Q: Which surface of the target does this nanobody cover? The target is a PepSY domain-containing protein from Hyphomicrobiales.

Target sequence: MPVPRITTALILLGCLVAPGQASLGADRSPRACLTRAEQRDAIAERKAIPLAAAIKLLRERGRRGEVVRADLCKRDDKLVYELTLLGRNGKVARVEIDAGNGEPISGL

Starting nanobody: QVQLVESGGGLVQPGRSLRLSCAASGYTLGGGYAAWYRQAPGKQRELVASIDYDGSTKYADSVKGRFTISRDNGKNTVYLQMNSLKPEDTAVYYCNVGSTDYWGQGTQVTVSS

The two are predicted to dock like this:
């Protein structure tokens, strides 16, 4: 009793393999980080301390290394500086600082 | 959770002084912005004094020279020293930190003969 089925829907399921990367090369992740104009506004509105002040507080706590990247990003209902530090030994460290008061969030 | 507790208010005669305190818990003041506001009956809440990350201060014109804002990060506390009090200073005084939605319950200051 042959019943040929005509439609073979080839559903390549599970190919959530983003080719290559397509997935984006934005520098890092799709976090909700502020543009430079938004950063200036946040500082002017006193919702964030200036980056230089945050770095100064970090140095006073003994943290060393050159800051090679700094982003101001939203996390929950606060602003966070996400810093990348390069040490003299070539190691990279990430540090997060509450931008409203300059206090470390994670002791990376 | 963040709590701000204002204290130091009371009934005083004109010309006297009071010192208000705002103790924070669950939030570290650090180098963040802090301010005192006040609200008299039937009026809008107004900025009285503020202190910024670098220690610079601002005052409402009506209190300049009489009031001083300061903070002590070791005690996690913001202060408002109020000298030469006038009846017009009668209000509930509130502190605010980081230009956020965190507010204390306020402390009443009444200046009356």
């Amino acid at each position: 009793m042959p019943v040929p089925r005509i439609t073979t829907a080839l559903i390549l399921l599970g190919c959530l393999v983003a080719p290559g990367q397509a997935s984006l090369g934005a520098d890092r992740s799709p976090r909700a980080c502020l543009t430079r104009a938004e950063q200036r506004d946040a500082i002017a509105e006193r919702k964030a301390i200036p980056l230089a002040a945050a770095i100064k507080l970090l140095r006073e706590r003994g943290r060393r290394g050159e800051v090679v990247r700094a982003d101001l990003c939203k996390r929950d209902d606060k602003l966070v500086y996400e810093l990348t530090l390069l040490g003299r030994n070539g190691k990279v460290a990430r540090v997060e600082i509450d931008a409203g008061n300059g206090e470390p969030i994670s002791g990376l | 959770q963040v709590q701000l507790v204002e204290s130091g208010g009371g009934l005083v005669q004109p010309g006297r002084s009071l010192r208000l305190s705002c103790a924070a818990s669950g939030y570290t003041l650090g180098g963040g912005y802090a301010a005192w506001y006040r609200q008299a009956p039937g009026k809008q809440r107004e900025l009285v004094a503020s202190i910024d990350y670098d220690g610079s201060t601002k005052y409402a014109d009506s209190v300049k020279g009489r009031f001083t804002i300061s903070r002590d990060n070791g005690k996690n506390t913001v202060y408002l020293q109020m000298n030469s009090l006038k009846p017009e200073d009668t209000a509930v005084y509130y502190c605010n930190v980081g230009s956020t939605d965190y507010w204390g319950q306020g402390t009443q200051v009444t200046v009356s003969s």

A: It covers a patch made mostly of loops, around target residues E45 to A53 and G100 to E103. The binder's Y33, D52 and S99 gather around target R46, its Y53 rests on a hydrophobic spot, and its CDR1 loop hydrogen-bonds to target N101. Numbering runs sequentially along each chain, without an antibody scheme. All structures and binding outcomes here are computational estimates, and none has been measured.

Q: Binder G31 makes a backbone-to-backbone hydrogen bond with target N101, and D52 in CDR2 forms a salt bridge with target R46. After G31->D/D52->L, how well does the mutant bind?

A: Probably far less well than before. It has no reliable placement on the target, so its contacts are unknown. A side chain at 31 may distort the loop, but either edit could be responsible.

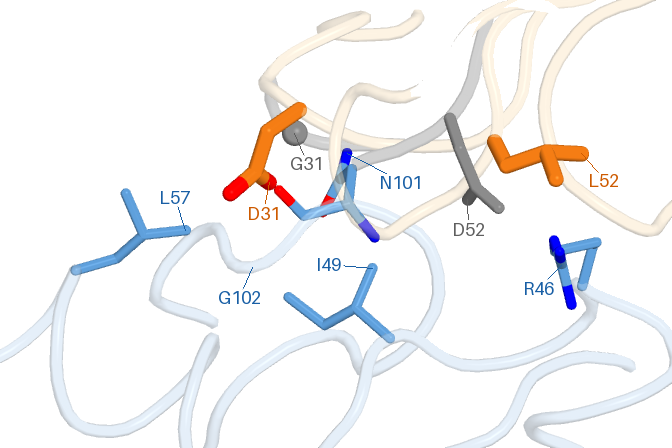
G31->D/D52->L laid onto the earlier pose near target R46, I49 and N101, with old side chains gray, new ones orange and target residues blue. Each close-up shows one of several predicted models, with close polar atoms joined by dashes; the text goes by what most predictions agree on, which may be fewer bonds.

Q: In CDR1, L29 grazes target N101, and G32 grazes target I49, G100 and N101. Summarise the consequence of L29->G/G32->L.

A: Greatly reduced binding is predicted, with no dependable pose. Glycine allows tight turns and close approaches, so moving the leucine may disrupt the loop's shape.

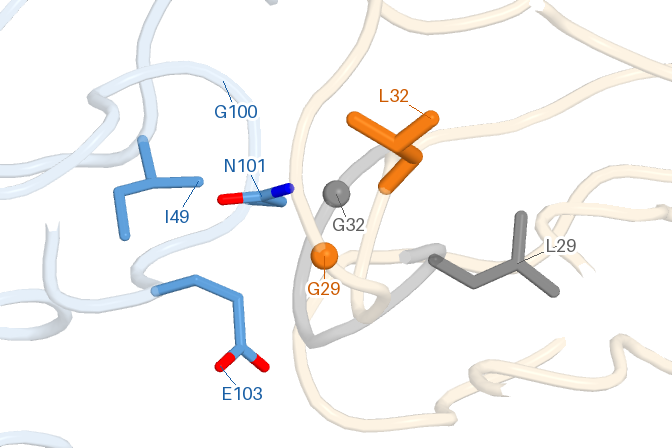
L29->G/G32->L beside target I49, G100, N101 and E103.

Q: Binder T28 lies against target E103 and hydrogen-bonds through its backbone to N101. Any benefit from T28->S?

A: None, it's a predicted liability, and the pose becomes uncertain. Serine lacks threonine's methyl group, which may help cover E103 or steady the loop.

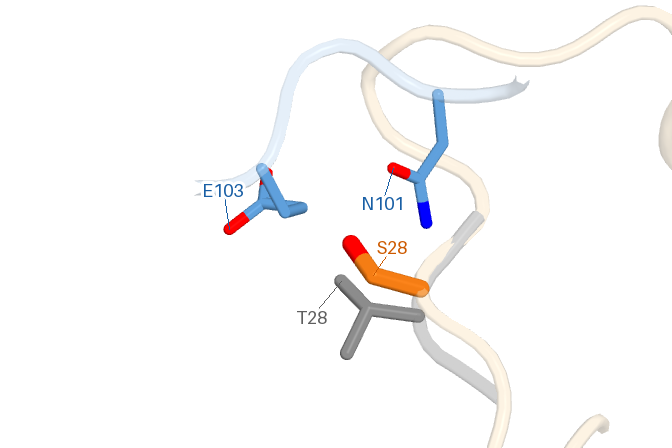
T28->S laid onto the earlier pose, with target N101 and E103.

Q: S99 in CDR3 touches target R46 and hydrogen-bonds to the backbone of E45. How well does S99->R bind?

A: Probably less well, and its contacts can't be read reliably. A long, positive side chain may fit poorly beside the target's positive R46 and K47.

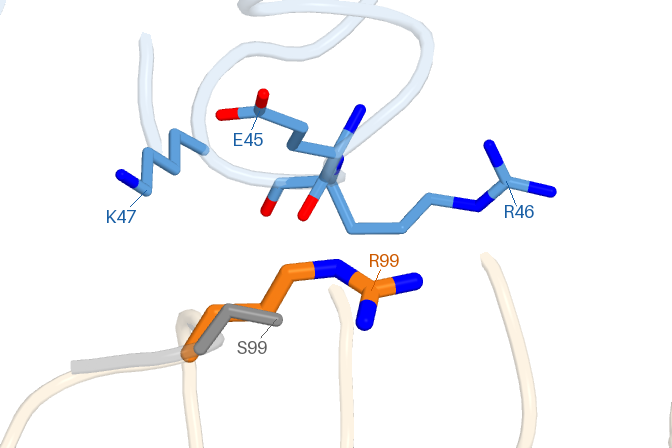
S99->R laid onto the earlier pose, with target E45, R46 and K47.

Q: G31->I/G32->L replaces the binder glycine bonded to target N101 and its lightly touching neighbour. What is the consequence?

A: Sharply reduced binding is expected, with no settled placement. Two bulky side chains plausibly keep this backbone from approaching the target, though their effects can't be separated.

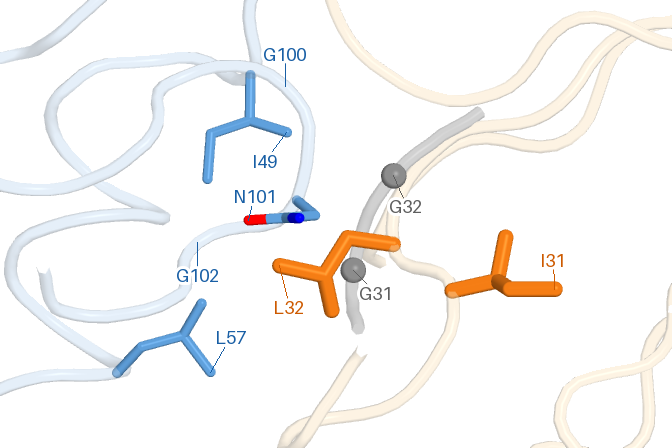
G31->I/G32->L near target I49, L57, G100 and N101.

Q: Y53 in CDR2 rests on target I49, P50 and A53. Any gain from Y53->F?

A: No predicted benefit, no harm. Phenylalanine keeps the same contacts, suggesting that this hydrophobic spot uses the ring and has little need of the hydroxyl. The starting design remains the running best.

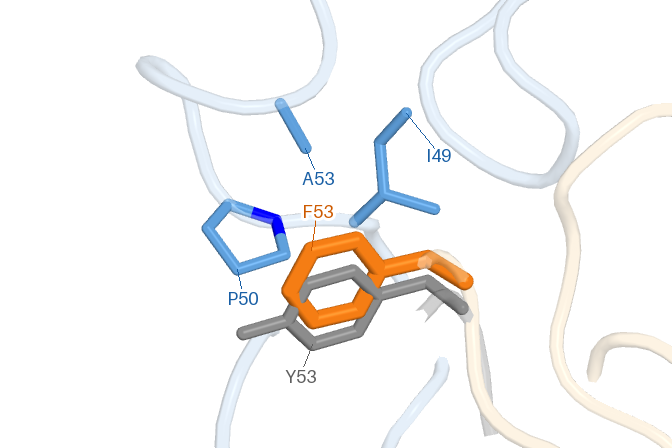
Y53->F with target I49, P50 and A53.

Q: Binder G30 brushes target N101 and E103, while Y33 leans on target R46. How does binding fare after G30->A/Y33->F?

A: Probably much worse, with no trustworthy pose. Alanine may restrict the glycine-rich turn, or the tyrosine hydroxyl may matter in a way the contacts don't show.

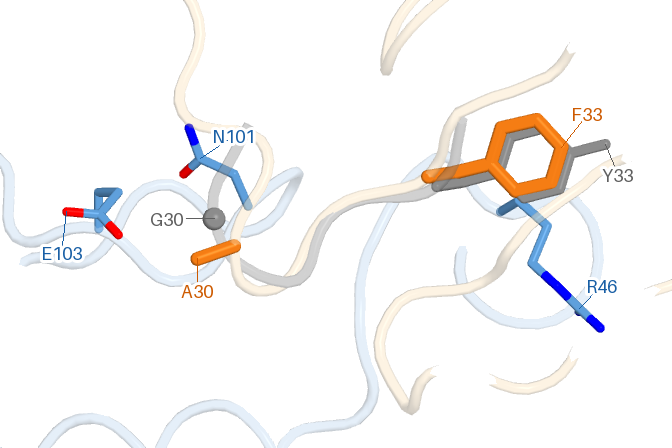
G30->A/Y33->F laid onto the earlier pose, with target R46, N101 and E103.

Q: Summarise the effect of L29->D/G31->A, at the binder positions that respectively graze and hydrogen-bond to target N101.

A: Much weaker predicted binding, and an unresolved placement. Every mutant replacing G31 has fared badly, which suggests glycine suits that turn, but each also carries a second edit.

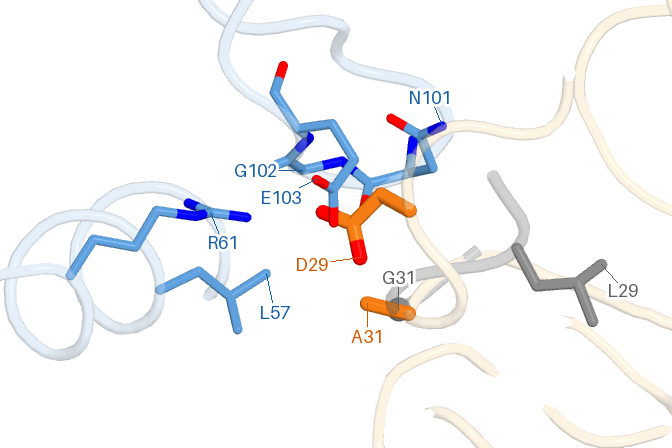
L29->D/G31->A laid onto the earlier pose, near target L57, R61, N101 and E103.

Q: Binder D52 pairs with the charge of target R46. Any benefit from D52->W?

A: Yes, a large predicted benefit. The salt bridge goes, but tryptophan lies against R46 and reaches target I43 and P50. Its broad ring can cover both an arginine and nonpolar neighbours, which likely outweighs an exposed charge pair. This mutant becomes the running best.

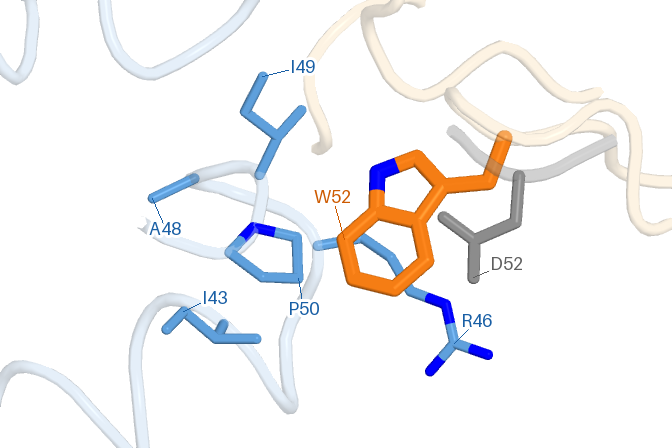
D52->W among target I43, R46, A48, I49 and P50.

Q: Binder Y53 covers target I49, P50 and A53, and G98 in CDR3 skims target R46 and K47. With W52 in place, how well does Y53->M/G98->Q bind?

A: Far less well, by prediction, and no clear pose emerges. Flexible methionine may be a poor substitute for a flat ring, or glutamine may not fit at 98.

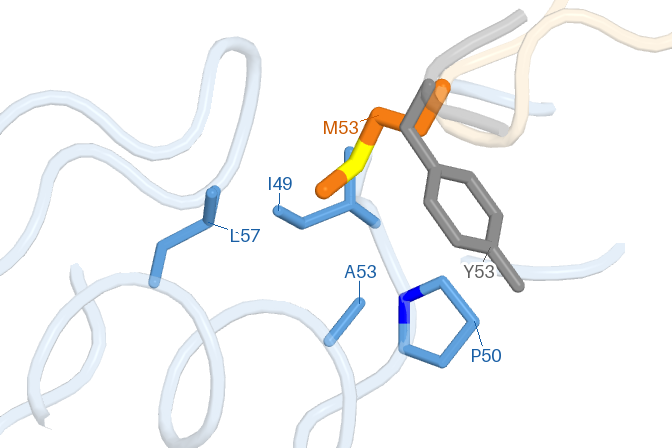
Y53->M laid onto the earlier pose, with target I49, P50, A53 and L57.

Q: T100 in CDR3 has no lasting contact with the target. What is the consequence of T100->I?

A: Essentially unaltered binding is predicted. Isoleucine finds no steady partner either. Elsewhere, binder Y27 meets target N101, while binder S99 meets target G100 and loses its bond to E45. These shifts may cancel out, and the running best stays as it is.

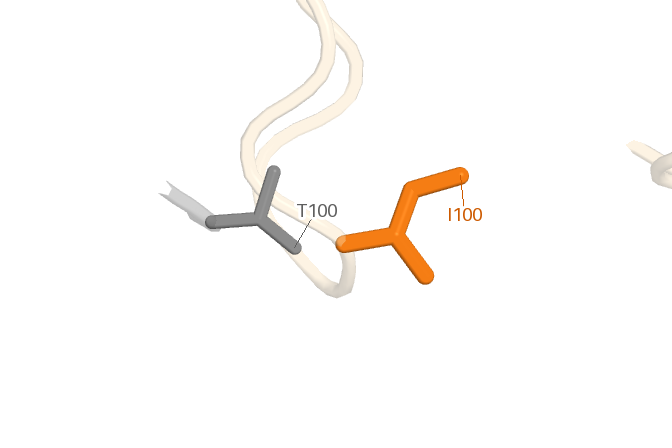
T100->I, with no target residue near enough to be drawn.

Q: Binder Y33 lies on target R46, and binder S99 bonds to the backbone of target E45. Any benefit from Y33->F/S99->Y?

A: None, the pair is an expected liability. Both new rings touch R46, but the hydrogen bond to E45 is gone. The previous mutant loses that bond without harm, so bulk at 99 or the missing hydroxyl at 33 may matter more.

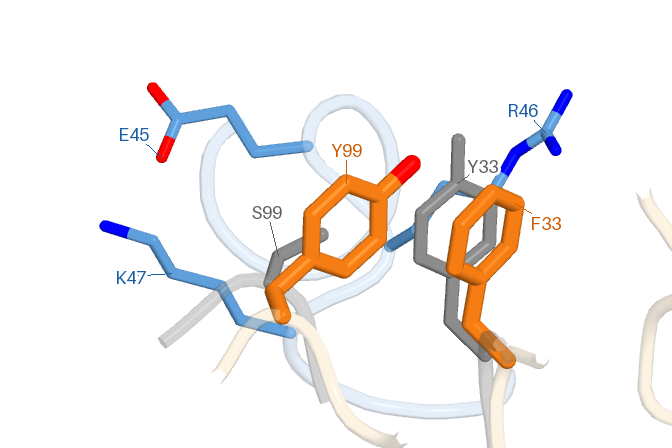
Y33->F/S99->Y beside target E45, R46 and K47.

Q: Y33->F/Y53->T alters the binder tyrosine on target R46 and the one on target I49, P50 and A53. How well does it bind?

A: Much less well in the prediction, with the placement left uncertain. Threonine is probably too small to cover the hydrophobic spot, although Y33->F may share the blame.

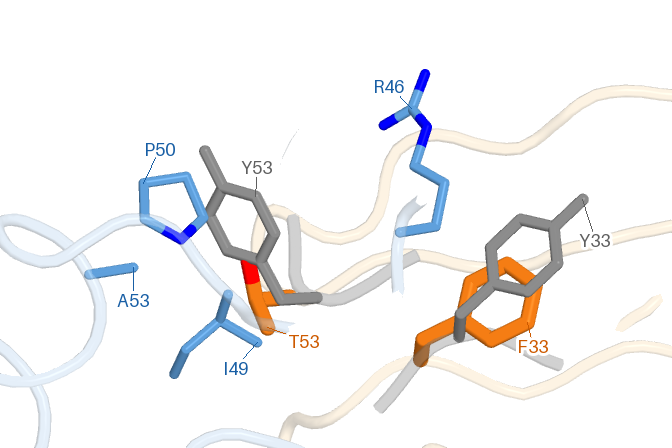
Y33->F/Y53->T near target R46, I49, P50 and A53.

Q: Neither binder A34 nor binder T100 touches the target consistently. Summarise the consequence of A34->N/T100->I.

A: Enhanced binding is predicted, and both edits join the running best. Neither new residue makes a steady contact, but binder Y27 meets target N101, the backbone of binder G98 bonds to target K47, and binder S99 touches K47 while losing its bond to E45. Since T100->I alone is neutral, N34 probably helps indirectly, alone or with I100, perhaps by repositioning the loops.

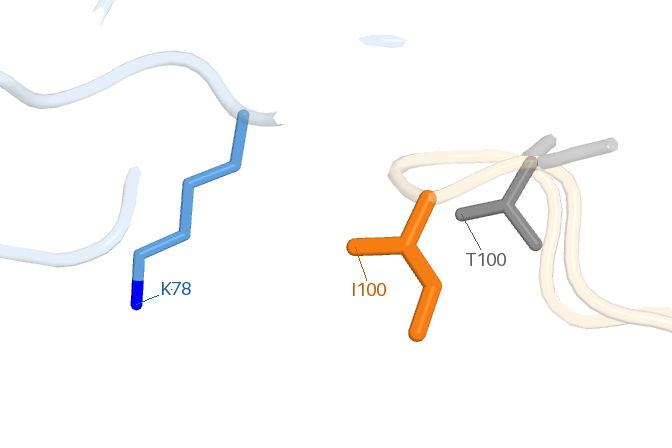
T100->I near target K78, with the old binder laid onto the new pose.

Q: Binder T28 contacts target N101 and E103, and binder G98 now has its backbone bond to target K47. Any gain from T28->R/G98->N?

A: Yes, a predicted gain, and this becomes the running best. R28 keeps threonine's contacts. N98 retains the backbone bond, adds another hydrogen bond to K47, bonds to the backbone of target E45 and R46, and nestles against R46 and K47. Its amide can both donate and accept hydrogen bonds, making it the likelier contributor, though neither edit appears alone.

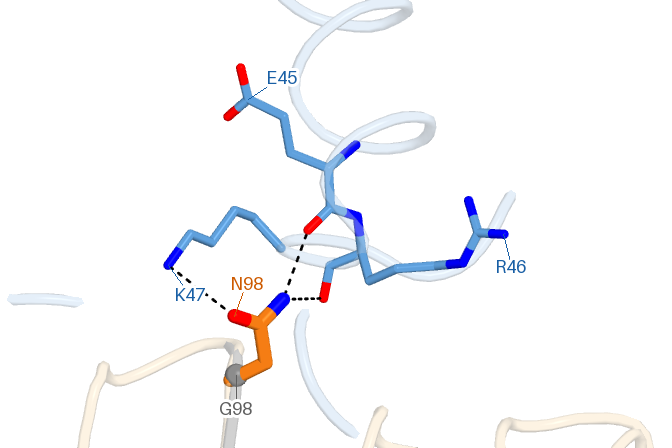
G98->N with target E45, R46 and K47.

Q: Binder L29 grazes target N101, and binder I100 now just reaches target D77 and K78. How well does L29->E/I100->N bind?

A: It is expected to bind far less well. Binder N100 keeps the same light contacts, while E29 has no steady one. Binder Y27 loses its hydrogen bond and packing with target D98, and binder G31 loses its bond to N101. Those losses are in CDR1, hinting that L29 supports that loop.

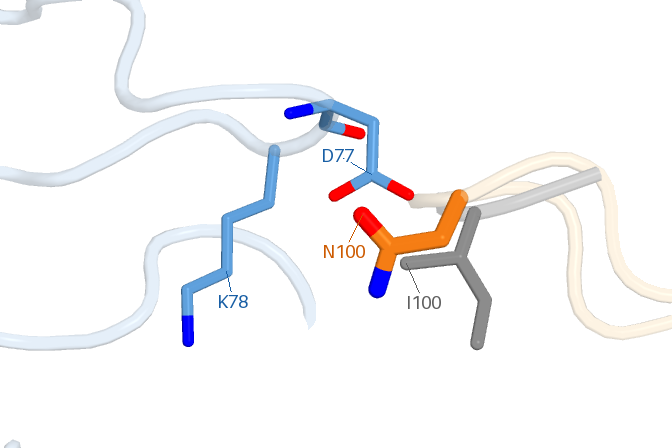
I100->N near target D77 and K78.

Q: Binder Y33 touches target R46, and binder W52 now spans target R46, I49 and P50. What follows from Y33->W/W52->Y?

A: Greatly reduced predicted binding. Both rings still meet R46, and Y52 bonds to the backbone of target A48, but it no longer covers I49 or P50. Binder G31 loses its bond to target N101, and binder N98 loses one to target K47. Swapping the ring sizes may unseat the neighbouring loops.

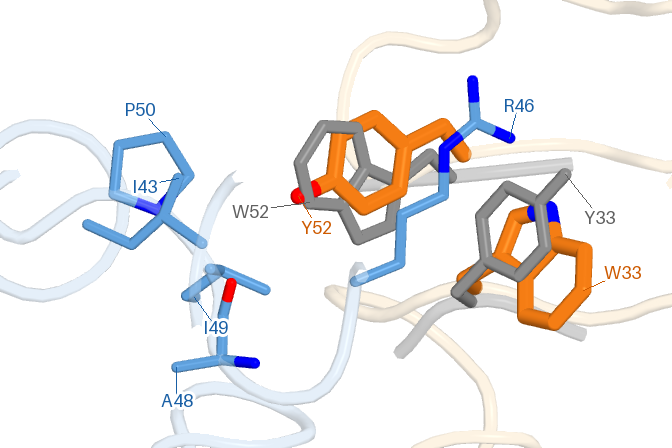
Y33->W/W52->Y among target R46, A48, I49 and P50.

Q: Binder Y53 sits on the hydrophobic spot, and binder N98 bonds along target E45 to K47. Any benefit from Y53->W/N98->Y?

A: None, it's a large predicted liability. W53 keeps the contacts with target I49, P50 and A53, whereas Y98 only leans on R46. Losing the hydrogen bonds at 98 is the likelier cause.

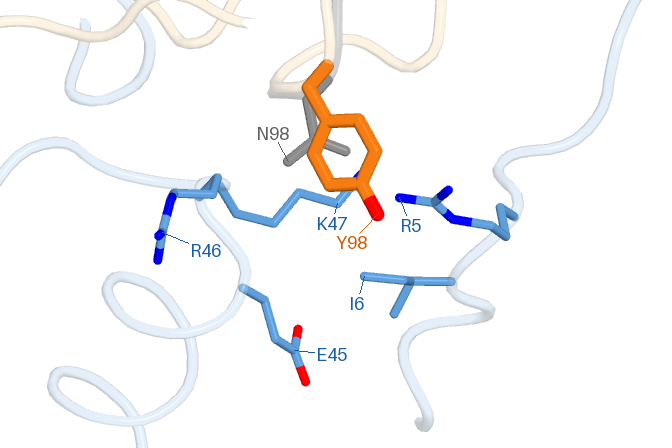
N98->Y beside target E45, R46 and K47.

Q: Binder S99 now lies against target K47 and G100. After S99->Y alone, how well does the mutant bind?

A: Less well than before, by prediction. Tyrosine keeps both contacts and adds target N101, but binder N98 loses its bond to the backbone of R46, along with a hydrogen bond and packing to K47. The ring seems to gain contact at its neighbour's expense.

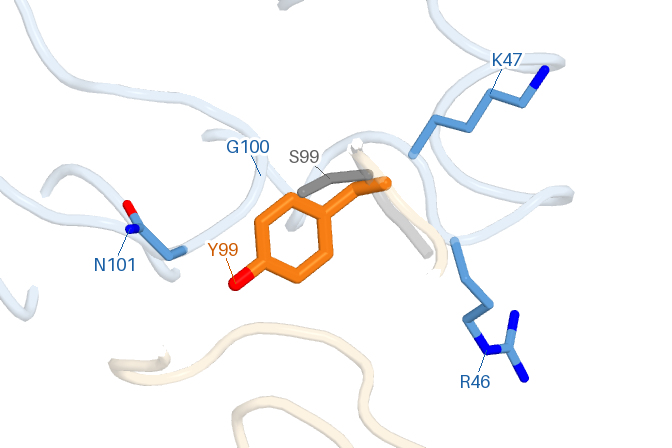
S99->Y with target R46, K47, G100 and N101.

Q: Which design is best overall?

A: The one carrying T28->R/A34->N/D52->W/G98->N/T100->I. It is predicted to bind far better than the start, with a confidently modelled interface.

Final nanobody: QVQLVESGGGLVQPGRSLRLSCAASGYRLGGGYNAWYRQAPGKQRELVASIWYDGSTKYADSVKGRFTISRDNGKNTVYLQMNSLKPEDTAVYYCNVNSIDYWGQGTQVTVSS

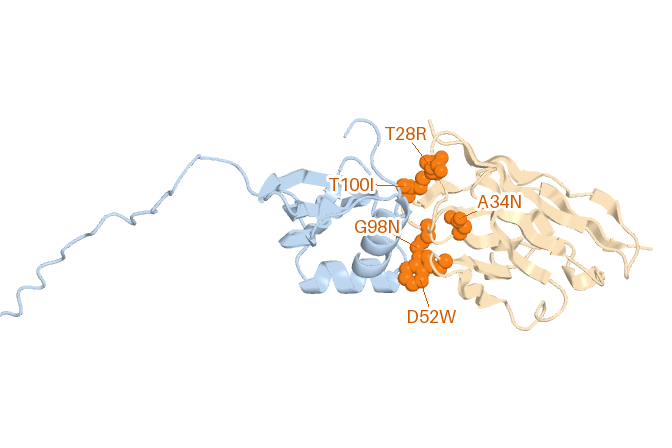
The whole final complex, with the target pale blue, the binder pale orange and the side chains that differ from the start as orange spheres.

Q: What does this target want from a binder?

A: The predictions favor tryptophan at binder position 52, covering target R46, I49 and P50, with Y33 alongside and tyrosine or phenylalanine at 53 on target I49, P50 and A53. In CDR3 they favor asparagine at 98, bonding along target E45 to K47, next to a small serine at 99. In CDR1, Y27 bonds to target D98, and the backbones of R28 and G31 hold target N101. Binder N34 with I100 appears to help indirectly.

They disfavor serine at 28 and large side chains at 99. Altering the binder's L29 to G32 turn, replacing Y33 or removing the ring at 53 also looks costly, though that evidence comes only from paired edits.